The target is the galactitol-specific IIB component of a bacterial phosphotransferase system, the machinery that couples sugar uptake to phosphorylation. The site is a small, glycine-rich loop and the helix that follows it, with neighboring residues forming a rim.

Target sequence: MKKYTVLVACGAGIATSTVVCERVENLLKDNSINAEVVQCKIAEVASRQEGADLIVSTTILPTTYSIPALSATSYITGIGMEALDQKIIDALNKTFVN

The binder is an antibody Fv, starting as: VH: QITLKESGPTLVKPTQTLTLTCTVSGFSLTKAIINWIRQPPGKALEWLGVITVYGKTLYNAAFMSRLTITKDNSKNQVVLTMNNMDPVDTATYYCARIALITEADFFDYWGQGTLVTVSS VL: DIQMTQSPSSLSASVGDRVTITCKASQDIGYALAWYQQKPGKAPKLLIYDASTRYTGVPDRFSGSGYGTDFTFTISSLQPEDIATYFCQQSESDTPTFGQGTKLEIK

Folding the sequences together gives this model.
């Protein structure tokens, strides 16, 4: 079984980004998705993307990357969290076509 | 209606353990990120640590060997424990919550603070 | 840790004056900066976040600007109730740090 890697990328706010990371971990576990969630800074995304399947970012990303990227704004504001949950699941299922 | 209030001893002897309680009202601790921040007399504020919505703690490296932050969501309480107090730890201690209006960690509501004096 | 250095440490101004306070970070913090007002014996109040955005309920006379390492806080027309200490705070690093403060007095 493939183990996915999800990067939770942050610009600032270590405590806020830690909460986003924990939400994503719980989501993937609750959906039986075999995944590792890695918390990192925006500056680290370029070097880490080759080994990863999805980016979930707490802020605006400076460029386009070679893997899908989603905004975590809903997890910060508390508005539309379930829709973001589904987008994350769909993004990983799309890479898991077989 | 959002309030935070620090309570605990105001005088502590050197080497003793300080325990402060932050009691919150007007919001749920299950959705809040609570920090402890202190201000020594005449000096800049110092961040001590944080407890997240899920109970994970992060501490200032300068204090982490002496700090424990815990919470009880049902009691609306966040507790700071700081071991081995020294006169240099004399400060006003605040609890504060993160605003959750941006990705950065900024503090929108603070308690009124409690002065803790450490002297023999 | 990222050091935050404010200038000046104190200042006196007249009602109606434009007041400017600066904050310099020891390394690049992007927009991750807030400004606070603290009156004697009281908790700080958040005024500006993300370097330039006013917090809810903050009067228009308070503003902030800057990016990277150099930040400016401005009161466009000083009012008597603005007597306080003002300080900045960065949120870029794992340990938030605060400026030492600028004490503002009315002449």
């Amino acid at each position: 079984m493939k183990k996915y890697t999800v990067l939770v990328a942050c610009g600032a706010g270590i405590a806020t980004s830690t909460v986003v990371c924990e939400r994503v971990e719980n989501l993937l576990k609750d959906n039986s998705i075999n995944a590792e969630v890695v918390q990192c800074k925006i500056a680290e995304v370029a070097s880490r993307q080759e080994g990863a399947d999805l980016i979930v970012s707490t802020t605006i990303l400076p460029t386009t990357y070679s893997i899908p990227a989603l905004s975590a704004t809903s997890y910060i504001t508390g508005i539309g969290m379930e829709a973001l949950d589904q987008k994350i699941i769909d993004a990983l299922n799309k890479t898991f076509v077989n | 209606q959002i309030t935070l209030k620090e309570s605990g001893p105001t005088l502590v002897k050197p080497t003793q353990t300080l325990t402060l309680t932050c009691t919150v009202s007007g919001f749920s601790l299950t959705k809040a990120i609570i920090n402890w921040i202190r201000q020594p007399p005449g000096k800049a504020l110092e961040w001590l640590g944080v407890i997240t919505v899920y109970g994970k703690t992060l501490y200032n490296a300068a204090f982490m060997s002496r700090l424990t932050i815990t919470k009880d969501n049902s009691k609306n309480q966040v507790v700071l424990t700081m071991n081995n107090m020294d006169p240099v730890d004399t400060a006003t201690y605040y609890c504060a919550r993160i605003a959750l209006i941006t990705e950065a960690d900024f503090f929108d509501y603070w308690g009124q603070g409690t002065l803790v004096t450490v002297s023999s | 840790d990222i050091q935050m250095t404010q200038s000046p440490s104190s200042l006196s101004a007249s009602v109606g004056d434009r007041v400017t306070i600066t904050c310099k970070a020891s390394q690049d913090i992007g927009y991750a900066l807030a400004w606070y007002q603290q009156k004697p014996g009281k908790a700080p109040k958040l005024l500006i976040y993300d370097a330039s955005t006013r917090y809810t309920g903050v009067p228009d006379r308070f503003s902030g600007s800057g990016y990277g390492t150099d930040f400016t806080f401005t009161i466009s027309s000083l009012q008597p109730e603005d007597i306080a200490t003002y300080f900045c705070q960065q949120s870029e690093s794992d340990t938030p740090t605060f400026g030492q403060g600028t004490k503002l007095e009315i002449k």

All structures and binding outcomes here come from computational prediction, and none is measured. Binder residues carry H: for the heavy chain or L: for the light chain, and residues without a prefix are the target's. Numbering runs sequentially along each chain, following no antibody scheme. Each candidate is built from, and compared with, the best design so far, called the parent sequence.

Does the H:A104L/L:D94S candidate hold on to the target more tightly? In the parent sequence, H:A104 in CDR-H3 grazes A12, G13 and T16, while L:D94 in CDR-L3 rests against I14.

Result: Seemingly not; its predicted grip loosens sharply, and no reliable binding arrangement emerges. Leucine may be too large for a position so near the target's loop, though the two mutations are not separated.

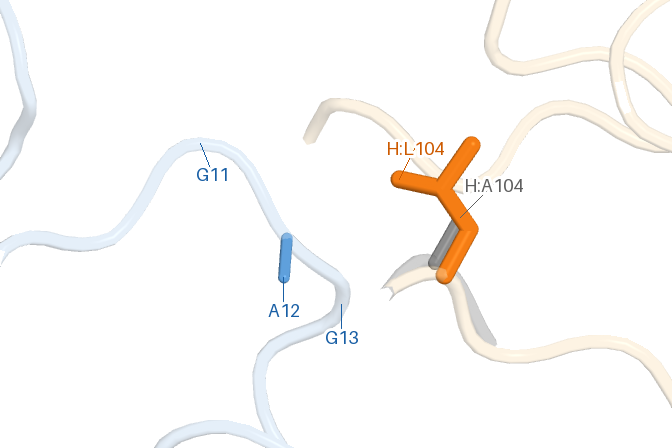
H:A104L beside G11, A12 and G13, with the old side chain gray, the new one orange and target residues blue. The close-ups each come from a single predicted structure, whose polar contacts are dashed; the description keeps to bonds found in a majority of the models.

What impact does H:I98A/H:L100F have on binding strength? Both residues lie in CDR-H3 and make only light contact, H:I98 with A15 and T16, and H:L100 with T16 and I76.

Result: Predicted binding strength decreases greatly, and the binder's placement becomes uncertain. Lightly touching residues can still shape a loop, so either the lost isoleucine bulk or the added ring might distort CDR-H3.

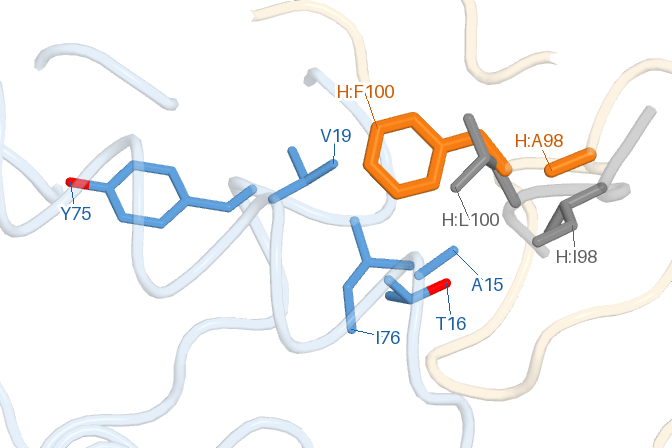
H:I98A/H:L100F near A15, T16, V19 and I76.

In what direction, if any, does L:E92Y/L:D94E move binding? In CDR-L3, the backbone of L:E92 hydrogen-bonds to K41, and L:D94 lies against I14.

Result: In neither direction; predicted binding stays about where it is. Both new residues keep those contacts, although H:L58 loses its packing against I14. A backbone bond can survive a change of side chain, and aspartate to glutamate preserves the charge, which may explain the tolerance.

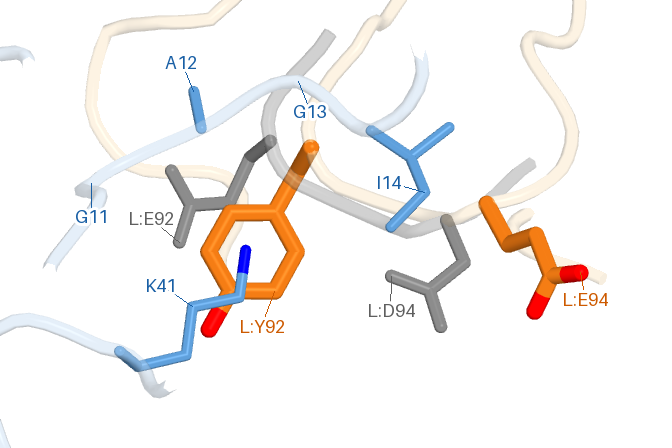
L:E92Y/L:D94E with G11, A12, G13, I14 and K41.

True or false: H:T52W/H:T102Q/H:E103F strengthens binding? H:T52 in CDR-H2 touches V19 and hydrogen-bonds to E22. In CDR-H3, H:T102 brushes T16 and I76, while H:E103 hydrogen-bonds to the backbone of G11 and A12 and fits against them, T58 and T59.

Result: False; modelled binding gets much weaker, with no convincing complex. Phenylalanine cannot accept the hydrogen bonds that glutamate does, and tryptophan may crowd the helix, but no single mutation can be blamed.

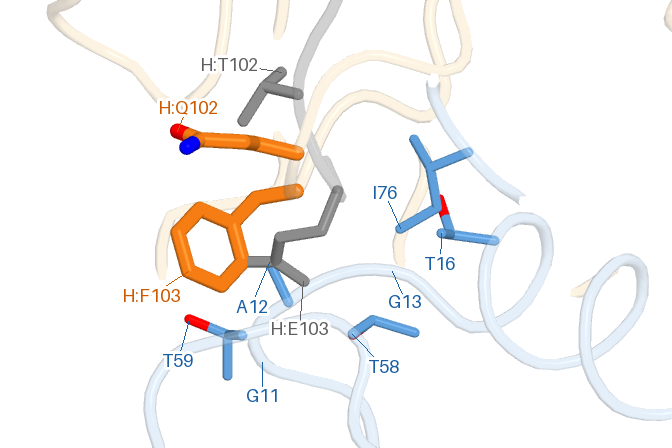
H:T102Q/H:E103F among G11, A12, T16, T58, T59 and I76.

Is the H:T57P/L:S91D candidate an improvement over the parent sequence? H:T57 in CDR-H2 has no lasting contact with the target, and L:S91 in CDR-L3 shares a backbone-to-backbone hydrogen bond with G13.

Result: No, it is predicted to be on par. L:D91 bonds to the G13 backbone through its side chain instead. H:L58 gains contact with T18, while H:E103 loses its packing against G11 and T58, so gains and losses may cancel.

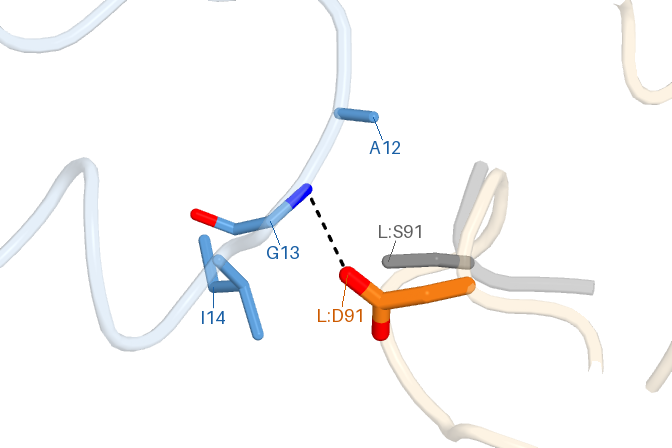
L:S91D next to A12, G13 and I14.

Does the H:L100G candidate hold on to the target more tightly? This CDR-H3 leucine only skims T16 and I76.

Result: Seemingly yes; predicted binding improves, and H:L100G enters the parent sequence. The glycine makes just faint contact with I76 and T77, so new packing does not explain the gain. Removing the side chain may relieve crowding, or glycine's flexible backbone may let the loop settle more comfortably.

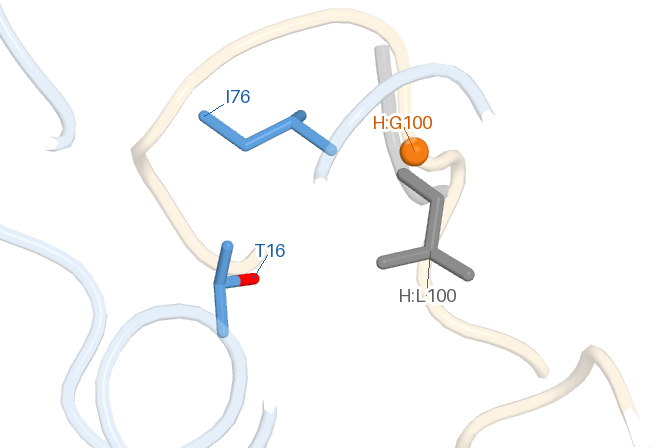
H:L100G alongside T16 and I76.

How does H:I33F/H:D105G/L:S91K affect binding strength? H:I33 in CDR-H1 sits against A15 and V19, and L:S91 has its backbone bond with G13. H:D105 in CDR-H3 nestles against G13 and A15, hydrogen-bonding to the backbone of I14, A15 and T16 and to the T16 side chain.

Result: Computed binding strength drops steeply, leaving no dependable placement. The first turn of a helix exposes backbone NH groups that suit a carboxylate, and glycine has none to offer. That loss is a plausible cause, though the other mutations may contribute.

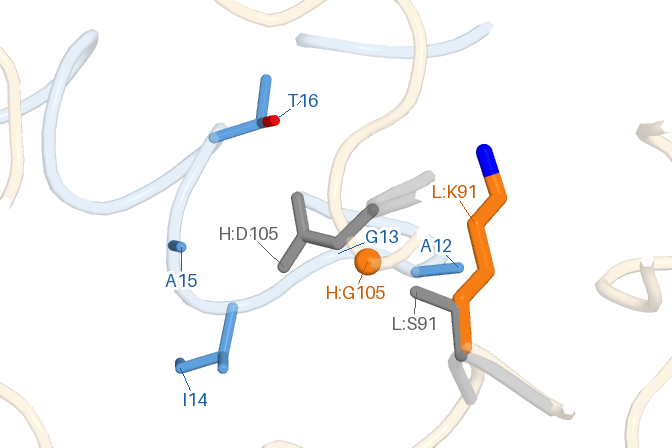
H:D105G/L:S91K overlaid on the parent sequence's pose, with target residues A12 through T16.

Which way, if any, does H:I33Y/H:Y54H/H:D105F move binding? H:I33 contacts A15 and V19, H:Y54 in CDR-H2 lies along V19, E22 and R23, and H:D105 bonds to the start of the helix at I14, A15 and T16.

Result: Far downward in the prediction, which finds no clear bound position. An aromatic ring at H:105 would probably leave the helix's NH groups without a partner, although the changes farther along the helix could also matter.

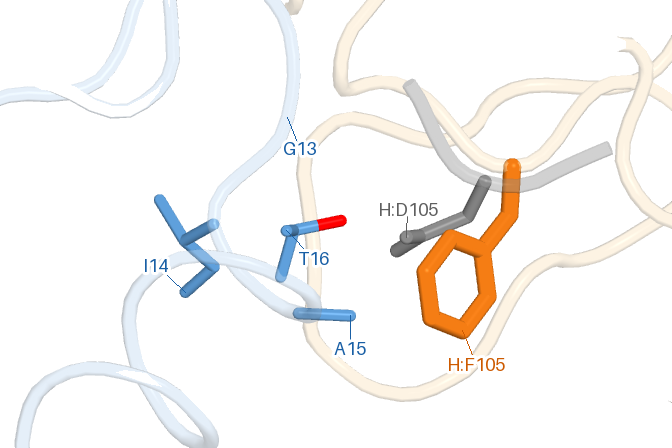
H:D105F facing G13, I14, A15 and T16.

True or false: L:E92Y alone strengthens binding? In the current parent sequence, L:E92 is only in glancing contact with G11, A12 and K41.

Result: False; predicted binding is essentially unchanged. L:Y92 makes a backbone hydrogen bond to K41, but the packing of H:I33 against A15 and of H:L58 against I14 disappears, perhaps offsetting it.

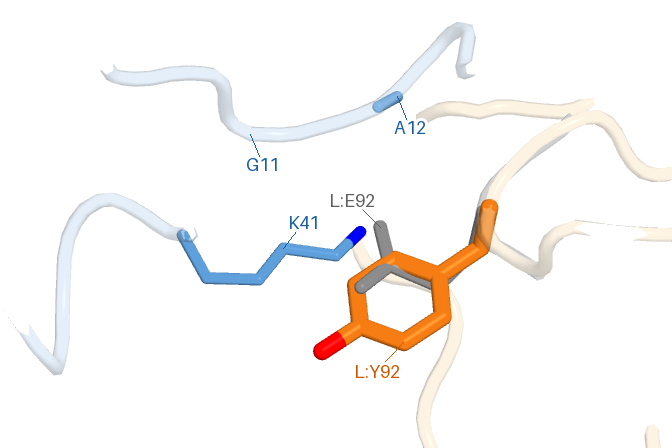
L:E92Y near G11, A12 and K41.

Is the H:G100L/H:A104L candidate an improvement over the parent sequence? H:G100 lightly meets I76 and T77, as H:A104 does A12, G13 and T16.

Result: No, it is a large predicted step backward, without a trustworthy complex. It reverses the favorable glycine mutation, and it shares H:A104L with an earlier candidate that fares as badly. Together they suggest little room at H:104, though that leucine is never tested alone.

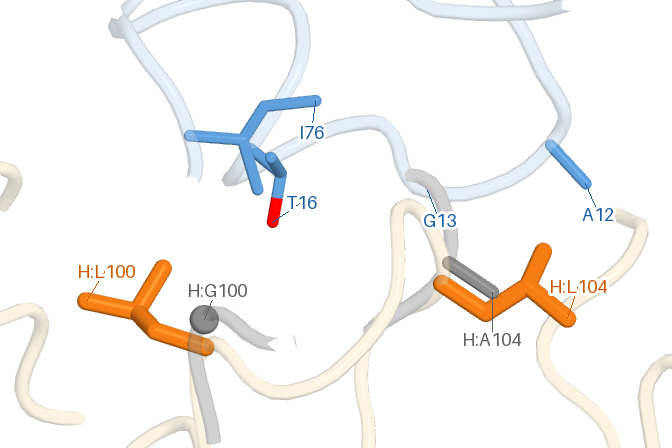
H:G100L/H:A104L with A12, G13, T16 and I76.

Does the H:I33T/H:T52Y/H:K56Y candidate grip the target more tightly? These residues all face the helix: H:I33 touches A15 and V19, H:T52 touches V19 and bonds to E22, and H:K56 in CDR-H2 leans on T18 and E22.

Result: Seemingly not; its modelled grip loosens greatly, and no settled arrangement appears. The tyrosines may be too bulky here, and the candidate also gives up a positive charge near E22 and hydrophobic surface near V19.

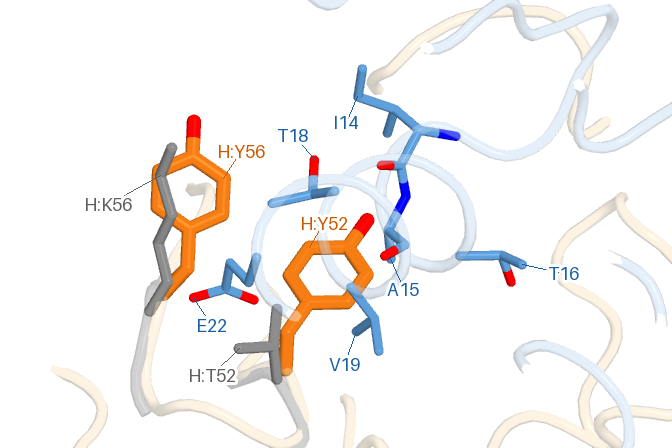
H:T52Y/H:K56Y superimposed on the parent sequence's pose, near A15, T18, V19 and E22.

What does H:V53P/H:A104S/L:E92Y do to binding strength? H:V53 in CDR-H2 rests on V19. H:A104 grazes A12, G13 and T16, and L:E92 grazes G11, A12 and K41.

Result: Predicted binding strength increases, and all three mutations join the parent sequence. H:P53 and H:S104 keep the old contacts, L:Y92 bonds to K41 through its backbone, and H:L58 moves off I14. Since L:E92Y alone is neutral, the gain probably involves the heavy-chain mutations or the combination. Proline may stiffen CDR-H2, but the contacts leave the cause open.

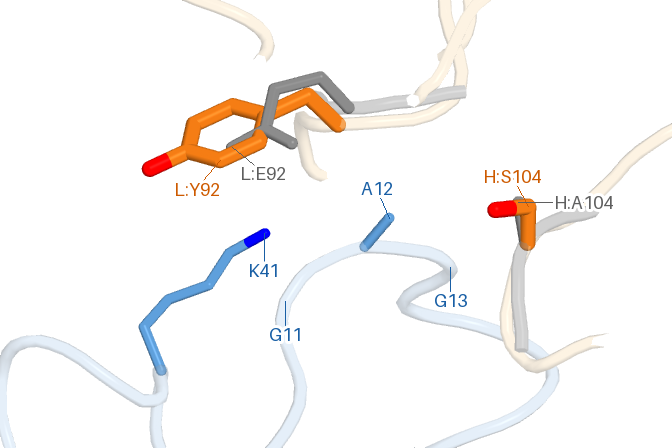
H:A104S/L:E92Y around G11, A12, G13 and K41.

In what direction, if any, does H:G100F move binding? The glycine lies just within reach of I76 and T77.

Result: Downward, according to the prediction. H:F100 packs against T16, V19 and I76, yet H:E103 loses both its hydrogen bond and its packing with A12. The ring seems to gain hydrophobic contact at the cost of a more valuable polar one, which fits glycine also outperforming leucine here.

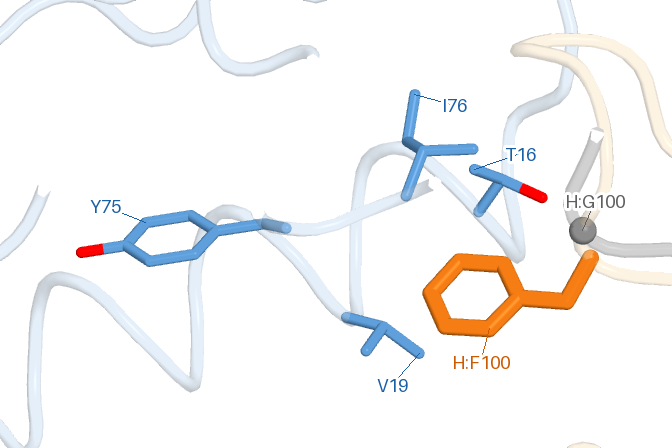
H:G100F beside T16, V19, Y75 and I76.

True or false: H:G100S/L:Y31F/L:Y92L strengthens binding? H:G100 brushes I76 and T77, L:Y31 in CDR-L1 brushes T59, and the L:Y92 backbone bonds to K41.

Result: False; computed binding gets weaker. H:S100 keeps the same faint contacts, L:F31 no longer reliably reaches the target, and L:L92 loses the K41 bond, though H:L58 regains I14. The light-chain losses or the removal of glycine's flexibility could each be responsible.

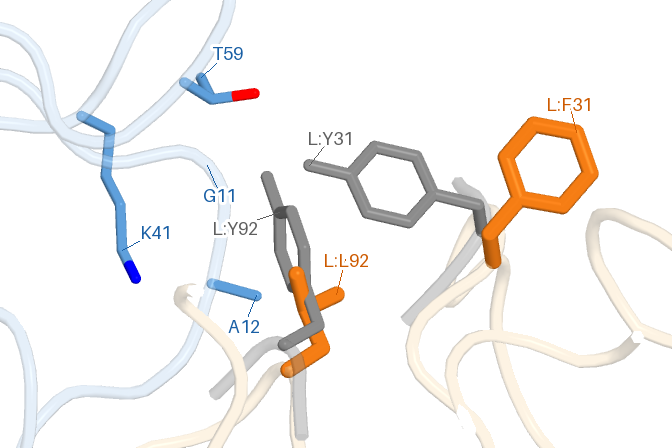
L:Y31F/L:Y92L with G11, A12, K41 and T59.

Is the H:F106I/L:S91D candidate an improvement over the parent sequence? H:F106 in CDR-H3 makes no consistent target contact, and L:S91 pairs its backbone with that of G13.

Result: Yes, a predicted improvement, and both mutations are carried forward. L:D91 keeps the backbone pairing and adds a side-chain hydrogen bond to the G13 backbone, whereas in the earlier, neutral candidate it merely trades one for the other. H:I106 still stays off the target but might adjust how the loops sit, so neither mutation earns sole credit.

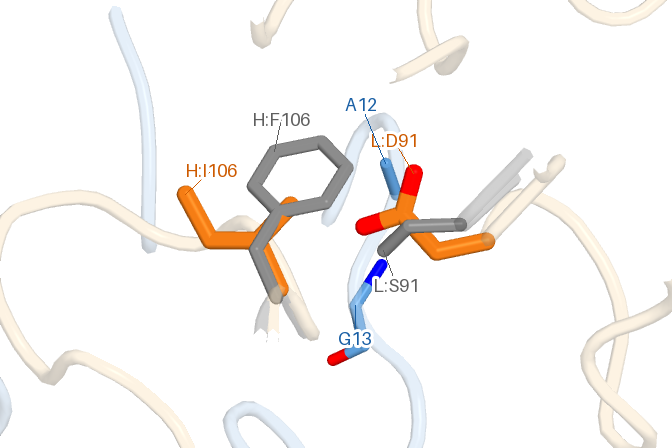
H:F106I/L:S91D shown with A12 and G13.

Does the H:I101V/H:E103Y/H:D105T candidate hold on more tightly? H:I101 in CDR-H3 skims I76 and T77. H:E103 now hydrogen-bonds to G11, A12, T58 and, through its own backbone, T16, while H:D105 caps the helix at I14, A15 and T16.

Result: Seemingly not; the expected grip is far looser, and the binder cannot be placed with confidence. Removing both carboxylates likely dismantles the central hydrogen-bond network, for which neutral hydroxyl groups appear to be poor substitutes.

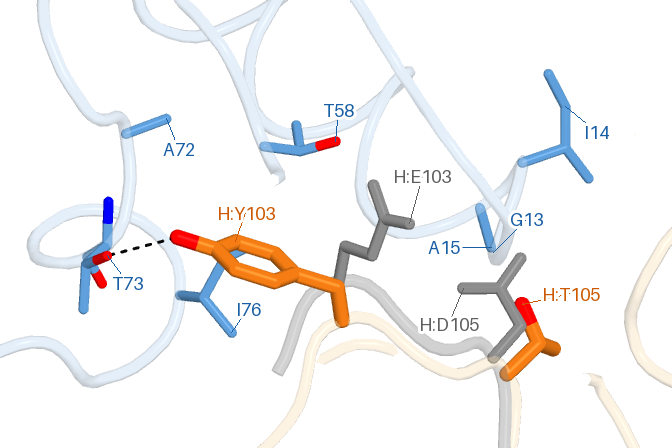
H:E103Y/H:D105T amid G13, I14, A15, T58 and I76.

What impact does H:I33V/H:D105L/L:Y92W have on binding strength? H:I33 touches V19, H:D105 bonds to the first turn of the helix, and L:Y92 both packs against K41 and bonds to it.

Result: Predicted binding strength falls heavily, with no well-defined complex. Leucine resembles aspartate in shape, but its side chain cannot hydrogen-bond, which points to polarity as the need at H:105. The accompanying mutations keep this an inference.

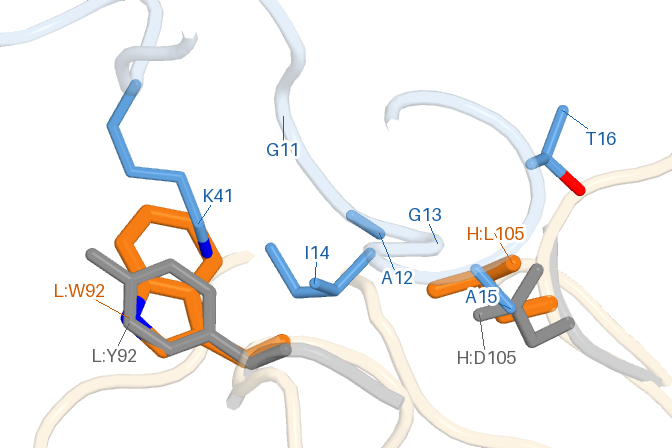
H:D105L/L:Y92W laid over the parent sequence's pose, with G11 through T16 and K41.

Which way, if any, does L:D91A/L:Y92E/L:D94F move binding? Along CDR-L3, L:D91 bonds to G13, L:Y92 engages K41, and L:D94 now only grazes I14.

Result: Steeply downward, as modelled. L:A91 and L:E92 retain only faint contacts, without the bonds to G13 and K41. H:Y54 also loses its packing against V19, and H:E103 its backbone bond to T16. L:F94 does settle against I14, but that apparently cannot make up for polar contacts that may help position the whole Fv.

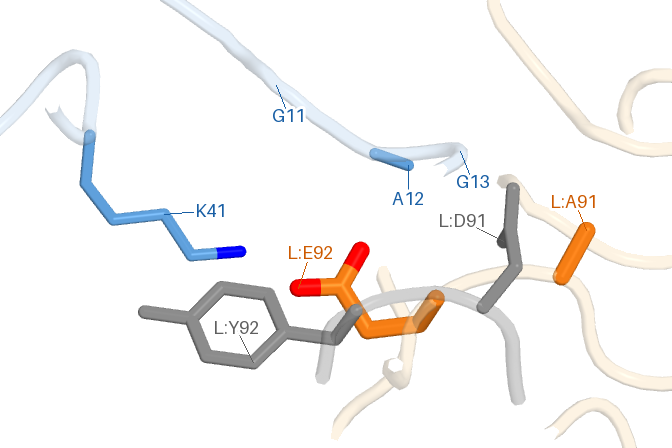
L:D91A/L:Y92E near G11, A12, G13 and K41.

The best design overall carries H:V53P/H:L100G/H:A104S/H:F106I/L:S91D/L:E92Y. It is predicted to bind far better than the starting design, with a confidently modelled interface.

Final sequence: VH: QITLKESGPTLVKPTQTLTLTCTVSGFSLTKAIINWIRQPPGKALEWLGVITPYGKTLYNAAFMSRLTITKDNSKNQVVLTMNNMDPVDTATYYCARIAGITESDIFDYWGQGTLVTVSS VL: DIQMTQSPSSLSASVGDRVTITCKASQDIGYALAWYQQKPGKAPKLLIYDASTRYTGVPDRFSGSGYGTDFTFTISSLQPEDIATYFCQQDYSDTPTFGQGTKLEIK

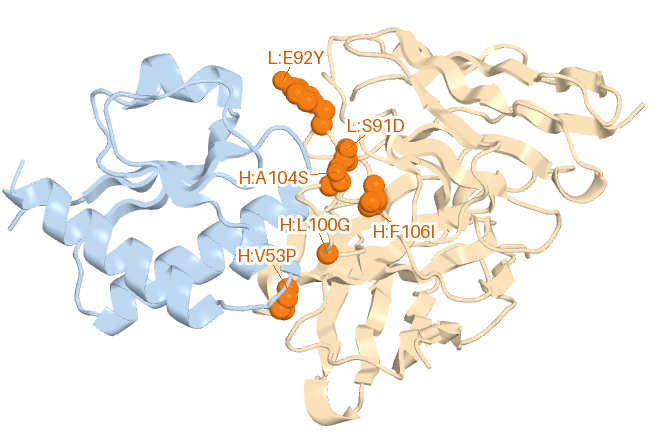
The whole final complex, with the target pale blue, the binder pale orange and side chains that differ from the start as orange spheres.

What, then, does this target want from a binder? The predictions favor carboxylates that meet its exposed backbone: H:E103 at G11 and A12, H:D105 at I14 through T16, and L:D91 at G13. Every candidate that replaces H:E103 or H:D105 fares far worse, although always with other mutations present. Around these anchors, the predictions favor small residues, with glycine at H:100 and serine or alanine at H:104.

Along the helix, the favored design covers A15 and V19 with the hydrophobic surfaces of H:I33, H:V50, H:P53 and H:Y54, and meets E22 with the hydroxyl of H:T52 and the lysine at H:56. At the rim, L:Y92 offers K41 a backbone hydrogen bond and a packing surface.

The predictions argue against removing the acidic anchors, placing bulk at H:100 and, less certainly, enlarging H:104 or H:52. They also discourage adding hydrophobic contact when it costs hydrogen bonds to the target's loop.